Scientist: The target is a bacterial DUF721 domain-containing protein.

Target sequence: MKRKKFSIKPSQIPDIKTVLNETLKGSSLRLLLNKGVIINLFNEIINSLNPIFNSTVKVEDLNLKTKIIVVNVKNSTVKNEIFMYRSYIMNMINEKAGKKVINKIIFK

Starting antibody Fv: VH: EVQLQQSGAELVRPGALVKLSCKASGFTSTNYLIHWVKQRPEQGLEWIGWILLGRDYTIYDPRFRGKASITADTSSNTAYLQLSSLTSEDAAVYYCATGESGESPHFAYWGQGTTLTVSA VL: DIQMTQSPSSLFASLGGKVTITCKASQDIENLLAWFQHKPGKGPRLLIHYASTLQPGIPSRFSGSGSGRDYSFSISNLEPEDIATYYCLQLYAGSTFGGGTKLEIK

Structure prediction before any mutation:
């Protein structure tokens, strides 16, 4: 079923995609902020810092109640490097989530 | 190879403002953490903060908030340390330090240091 | 804020001997600790990162160990060029240097 609501004063009416996104942000954002979404944000952010992190850093666990993410890093030089980005990574995750979803990263 | 070249010595008056620079070269990536460190003979080394050069994101030691401002020019790979309202306590040698992403740890490379003197 | 307590503040030793310097963190820092050598007129030099990993080009007579809150740094077979001030640095939350240890050799 399609609609022609865009035939209504185009400049004064937001498009359907914008309205749908706002509704999802307001009412169902918590349903979208599950473990999978947060882990995807983490992986995207570390990839943008250095693509080598994708092969050496793995999310091991995420606790949504305590807001703690646990990652495994087997290389000590990479661990030393990525750990210094910890505040940047958490800030970016929380900004993209629209609320504080992570307050600690544990590196094993 | 990564190299850090710092600006020359500064002599400034109390209450003034100074901006020190640290130019990085030899990097293969645009995302670098540049650290700033203060060295006074009797107080040793003090970490001021870092900037993520490619992302313009900064972190400060709380003791330096309001005193230090770290900025960068990504196009020239240069980090800056600005110190405001200078007093005799700010007279020190200031170092920048970094590591090569994926290759070396943080603080593997150091600049030569910049001596700041604050004269009455 | 993580406090780093480095001991001793100064140290005298003989050529060919061994010295040990300690750093205690106010909380668990998960081996995110580095050791530096600092000589007058030069920038600091990274010796060890991640508590025990030796930097390329640093002699094996330098070593580091520890975990949790308690870390040690040792120099064996002391040489005249080892006269310096040594610092630990935590990298767990921001960074914090220890107070330093001035090493003198007789």
């Amino acid at each position: 079923m399609k609609r022609k609501k865009f035939s209504i004063k185009p400049s004064q009416i937001p498009d359907i995609k914008t309205v749908l996104n706002e509704t999802l942000k307001g009412s169902s954002l918590r349903l979208l902020l599950n473990k999978g979404v947060i882990i995807n944000l983490f992986n995207e952010i570390i990839n943008s810092l250095n693509p080598i992190f994708n092969s050496t850093v793995k999310v091991e666990d995420l606790n949504l109640k305590t807001k703690i993410i646990v990652v495994n890093v087997k290389n000590s030089t990479v661990k030393n490097e990525i750990f210094m980005y910890r505040s940047y990574i958490m800030n970016m995750i929380n900004e993209k989530a629209g609320k504080k979803v992570i307050n600690k990263i544990i590196f094993k | 190879e990564v190299q850090l070249q710092q600006s020359g010595a500064e002599l400034v008056r109390p209450g003034a403002l100074v901006k020190l620079s640290c130019k990085a070269s030899g990097f293969t990536s645009t995302n670098y953490l540049i650290h700033w460190v203060k060295q006074r003979p009797e107080q040793g080394l003090e970490w001021i903060g870092w900037i993520l050069l490619g992302r313009d994101y900064t972190i400060y030691d709380p003791r330096f908030r309001g005193k230090a401002s770290i900025t960068a020019d990504t196009s020239s790979n240069t980090a800056y340390l600005q110190l405001s309202s200078l007093t005799s306590e700010d007279a020190a040698v200031y170092y920048c330090a970094t590591g090569e992403s994926g290759e070396s740890p943080h603080f593997a490379y150091w600049g030569q240091g910049t001596t700041l003197t604050v004269s009455a | 804020d993580i406090q780093m307590t480095q001991s001793p503040s100064s140290l005298f030793a003989s050529l060919g001997g061994k010295v040990t310097i300690t750093c205690k963190a106010s909380q668990d820092i998960e081996n995110l600790l580095a050791w530096f050598q600092h000589k007058p007129g030069k920038g600091p030099r990274l010796l060890i990162h991640y508590a025990s990993t030796l930097q390329p080009g640093i002699p094996s007579r330098f070593s580091g160990s520890g975990s949790g809150r308690d870390y040690s740094f040792s120099i064996s077979n002391l040489e005249p060029e080892d006269i310096a001030t040594y610092y630990c640095l935590q990298l767990y939350a921001g960074s914090t240097f220890g107070g330093g240890t001035k090493l003198e050799i007789k």

Colleague: Every structure and binding outcome here is computed, not measured.

Scientist: Numbering each chain sequentially, what does heavy L33W do? That CDR-H1 leucine lies against target M84 and Y85.

Colleague: Predicted affinity is higher, so this mutant becomes the reference. The tryptophan meets target E81 and Y85, and heavy W50 now reaches Y85 too. The broad ring probably covers this helical surface more fully.

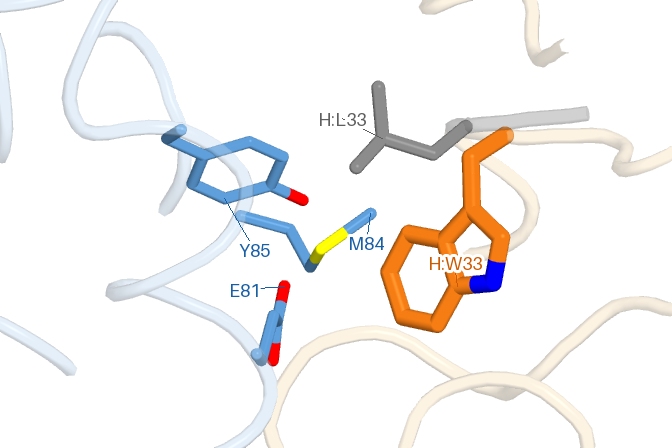
Heavy L33W beside target E81, M84 and Y85, with the old side chain gray, the new one orange and target residues blue. Dashes in these pictures mark polar contacts in a single prediction; the text counts only contacts that most of the models share.

Scientist: And light E30N, in CDR-L1? The glutamate makes no lasting contact with the target.

Colleague: That mutant is far less likely to bind, by the model, and has no reliable pose. The change removes a negative charge, but the contacts don't explain the loss.

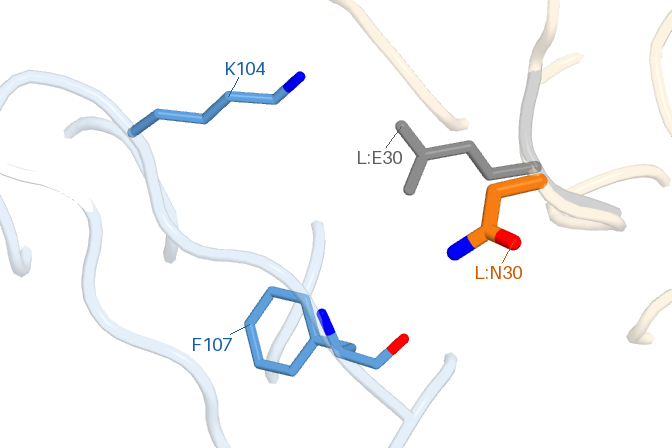
Light E30N laid onto the earlier pose, with target K104 and F107.

Scientist: Heavy Y57, in CDR-H2, rests on target S87 and Y88 and hydrogen-bonds to the Y88 backbone. What about Y57F?

Colleague: Predicted affinity is much lower, and the binder cannot be placed with confidence. Phenylalanine lacks the hydroxyl, so a polar group on the ring may matter here.

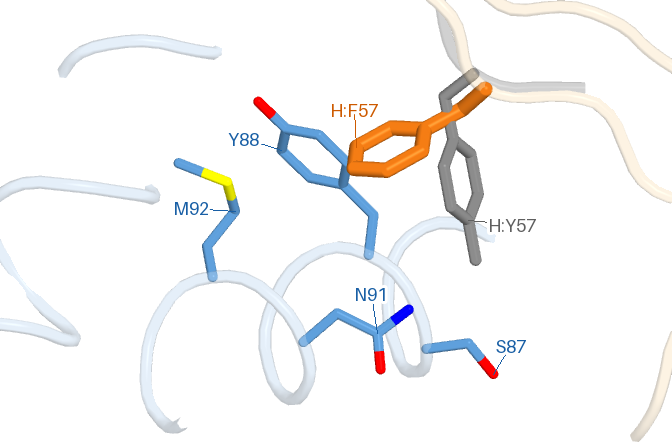
Heavy Y57F laid onto the earlier pose, with target S87, Y88 and N91.

Scientist: What if that tyrosine, against target S87 and Y88, takes the change Y57W?

Colleague: Binding is again far less likely, by the model, with no dependable pose. Tryptophan may be unable to reproduce the tyrosine's geometry in this reference, though that is a guess.

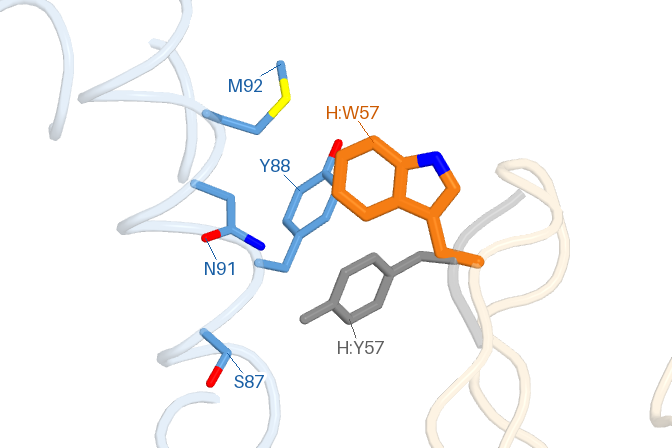
Heavy Y57W laid onto the earlier pose, with target S87, Y88 and N91.

Scientist: Light L32, in CDR-L1, touches target F83. How does L32V fare?

Colleague: Predicted affinity is about the same, so the reference stays. Valine still touches F83, while light L91 loses target M84. Either aliphatic side chain seems to offer F83 a similar surface.

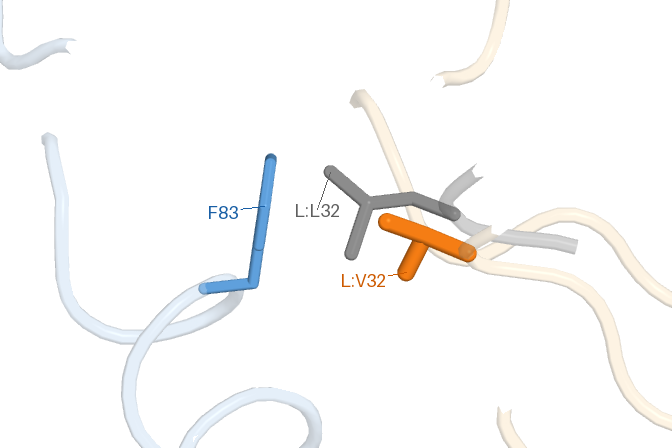
Light L32V beside target F83.

Scientist: And light A93D? That CDR-L3 alanine only grazes target R86.

Colleague: The model finds binding about as likely as before, and the change is not kept. Aspartate also just brushes R86, so the opposite charges apparently form no steady salt bridge.

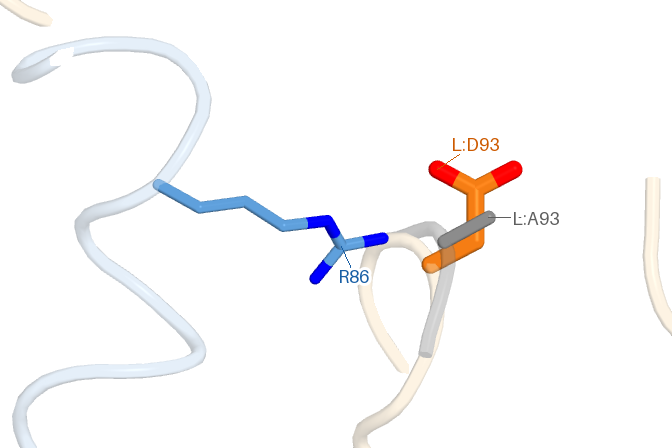
Light A93D beside target R86.

Scientist: Back at light L32, against target F83, what does L32Y do?

Colleague: It is more likely to bind, by the model, and joins heavy W33 in the reference. Tyrosine keeps F83 and adds target K79, while heavy N31 gains contacts with target L49 and Y85. The ring probably spans more of the helix than leucine or valine can.

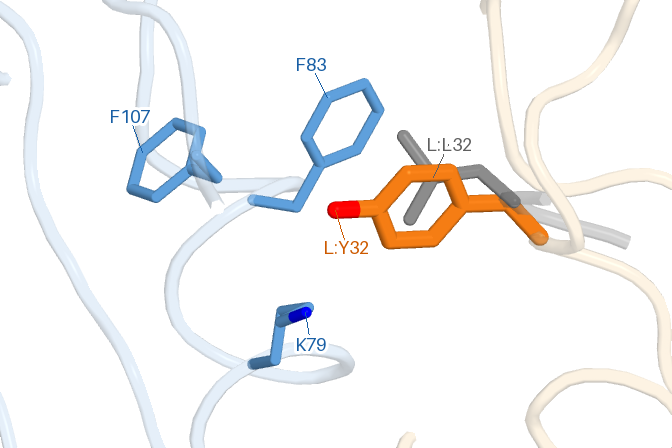
Light L32Y with target K79, F83 and F107.

Scientist: In this reference, heavy Y57 lies on target S87 and Y88. What does Y57W do now?

Colleague: Predicted affinity is essentially unchanged, and we keep tyrosine. Tryptophan hydrogen-bonds to target S87 and touches S87, Y88 and N91. Its ring NH may stand in for the hydroxyl. Its effect evidently depends on the background, although the contacts don't show how light Y32 makes that difference.

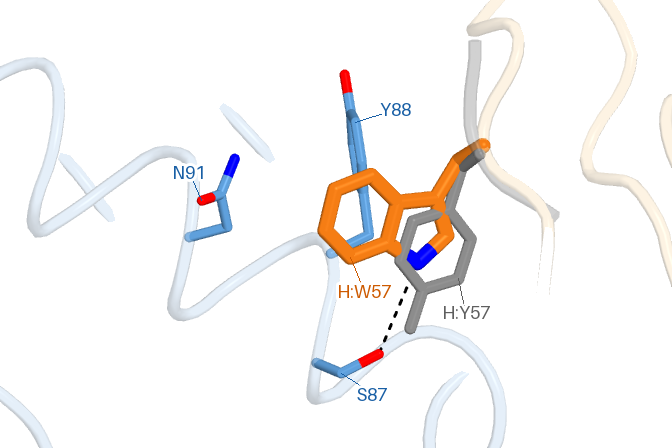
Heavy Y57W with target S87, Y88 and N91.

Scientist: Heavy H106, in CDR-H3, contacts target N80, E81 and M84. Its backbone hydrogen-bonds to N80, and its side chain to the E81 backbone. What about H106P?

Colleague: Predicted affinity is higher, and proline enters the reference. It sits against target N80 and M84 with neither hydrogen bond. Meanwhile heavy W33 gains target M84, and light Y32 gains target N80. Proline may stiffen the loop and let those rings settle, outweighing the lost bonds.

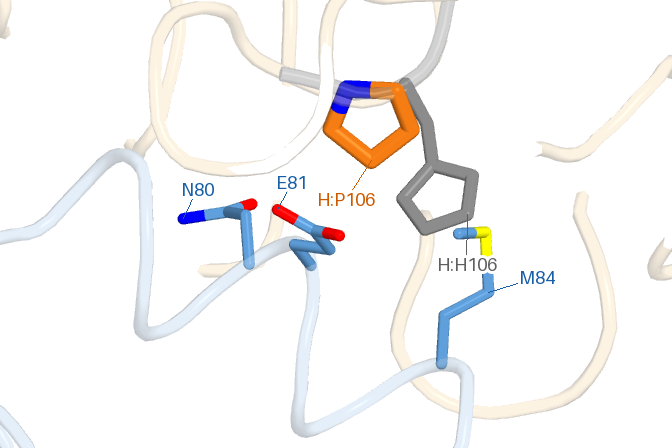
Heavy H106P with target N80, E81 and M84.

Scientist: And heavy L52V? The CDR-H2 leucine touches target Y85 and Y88.

Colleague: That mutant is less likely to bind, by the model. Valine keeps Y85 but loses Y88, and heavy R55 loses its side-chain hydrogen bond and packing with target S48. Leucine's length seems necessary to bridge the tyrosines.

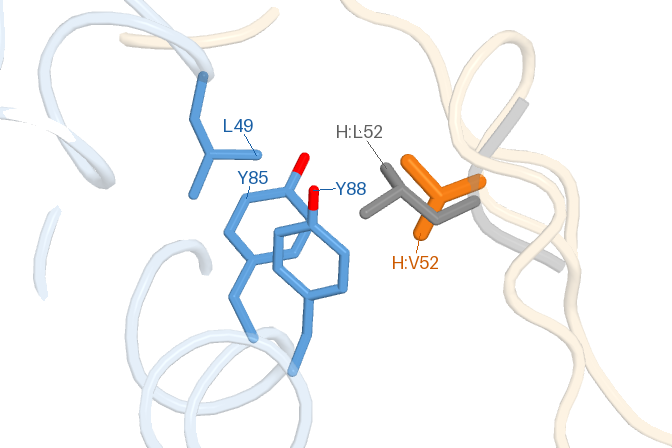
Heavy L52V with target L49, Y85 and Y88.

Scientist: Heavy S104, in CDR-H3, only skims target T77. What happens with S104E?

Colleague: Predicted affinity drops sharply, and no trustworthy pose emerges. A longer, charged side chain might crowd the target or disturb the loop, but so faint a contact cannot settle the cause.

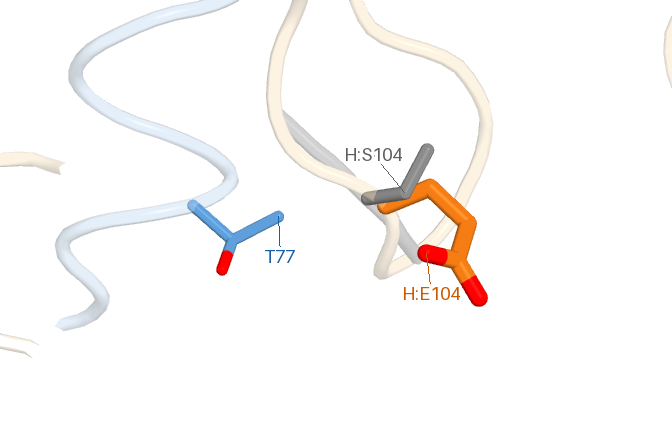
Heavy S104E laid onto the earlier pose, with target T77.

Scientist: Heavy R55, in CDR-H2, both packs against and hydrogen-bonds to target S48 and Y88. How about R55K?

Colleague: Binding is about equally likely, by the model, so arginine stays. Lysine keeps a hydrogen bond to S48 and lies along target S48, L49 and Y88, without bonding to Y88 or the S48 backbone. Either long, basic side chain appears adequate.

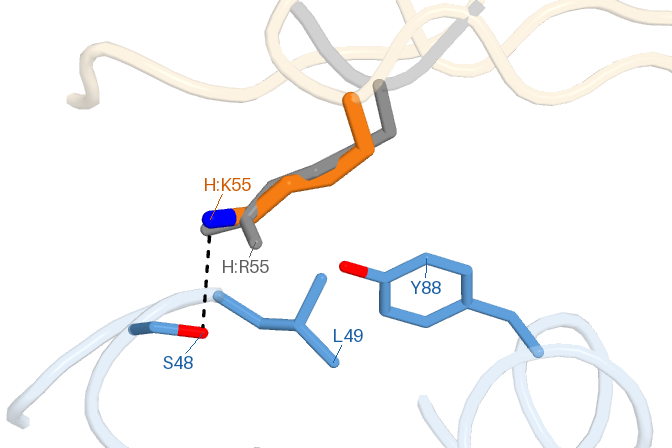
Heavy R55K with target S48, L49 and Y88.

Scientist: Light Y50, in CDR-L2, covers target S76, K79 and N80 and hydrogen-bonds to K79. What does Y50F do?

Colleague: Predicted affinity holds roughly steady, and the reference stands. Phenylalanine retains S76 and K79 but gives up N80 and the hydrogen bond, which suggests the hydroxyl is dispensable.

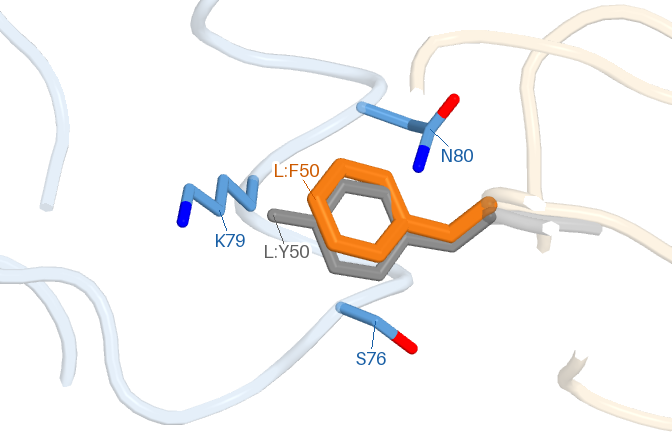
Light Y50F with target S76, K79 and N80.

Scientist: And light Y32F? That tyrosine now rests on target N80 and F83.

Colleague: There is little difference in predicted affinity, so tyrosine remains. Phenylalanine touches target K79, N80 and F83, so the ring itself probably supplies the benefit.

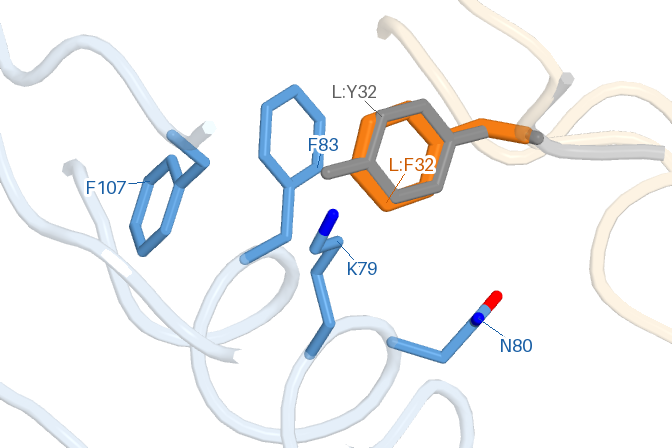
Light Y32F with target K79, N80 and F83.

Scientist: Heavy Y57 now touches just target Y88. What about Y57Q?

Colleague: By the model, it is much less likely to bind, and its pose is uncertain. Glutamine is polar but has no ring. Alongside the phenylalanine result, that hints that this position needs both features.

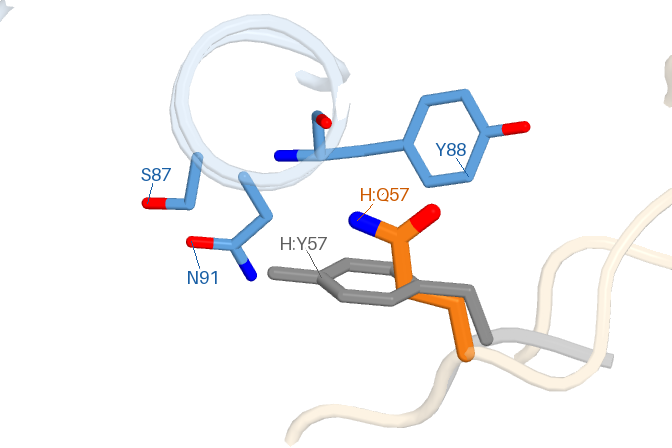
Heavy Y57Q laid onto the earlier pose, with target S87, Y88 and N91.

Scientist: What if light Y32, against target N80 and F83, reverts through Y32L?

Colleague: Predicted affinity is far lower. Leucine touches only F83, light H49 stops packing against target S76, and heavy R55 loses its hydrogen bond to target Y88. The ring's wider reach probably helps seat the whole binder, perhaps more so with heavy P106 present.

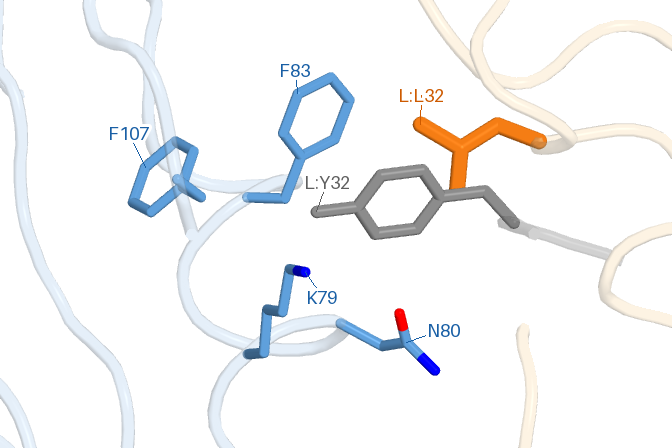
Light Y32L with target K79, N80 and F83.

Scientist: Which design is best overall?

Colleague: The one carrying heavy L33W, heavy H106P and light L32Y. Its predicted affinity is far higher than the starting design's, and its interface is modelled with confidence.

Its sequence is: VH: EVQLQQSGAELVRPGALVKLSCKASGFTSTNYWIHWVKQRPEQGLEWIGWILLGRDYTIYDPRFRGKASITADTSSNTAYLQLSSLTSEDAAVYYCATGESGESPPFAYWGQGTTLTVSA VL: DIQMTQSPSSLFASLGGKVTITCKASQDIENYLAWFQHKPGKGPRLLIHYASTLQPGIPSRFSGSGSGRDYSFSISNLEPEDIATYYCLQLYAGSTFGGGTKLEIK

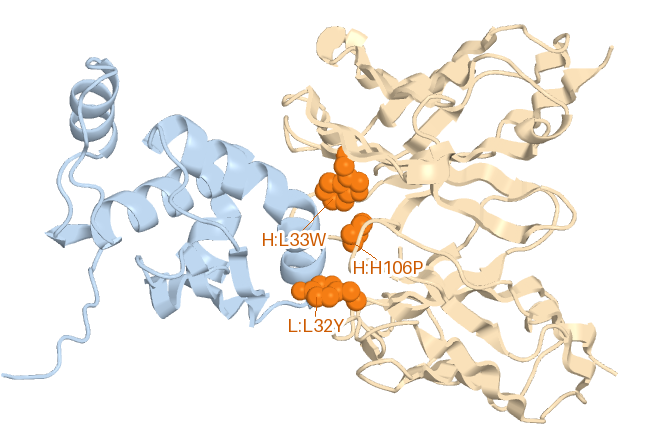
The whole final complex, with the target pale blue, the binder pale orange and side chains that differ from the start as orange spheres.

Scientist: So what does this target want from a binder?

Colleague: The predictions favor broad, mostly aromatic coverage of its helical surface from S76 to Y88. That means tryptophan at heavy 33, beside heavy W50, over target M84 and Y85; proline at heavy 106 against target N80 and M84; and tyrosine or phenylalanine at light 32 against target F83. Target Y88 is best served by leucine at heavy 52 and tyrosine at heavy 57, where tryptophan is tolerated in only one of the backgrounds tried.

Heavy 55 accepts arginine or lysine by target S48, and light 50 accepts tyrosine or phenylalanine by target K79. Heavy S101 and G102 hydrogen-bond to target E81, and light Y92 to target R86, though these positions are untested.

The predictions argue against valine at heavy 52, phenylalanine or glutamine at heavy 57, and a return to leucine at light 32. They also disfavor light E30N and heavy S104E, even though the original residues make little or no contact with the target.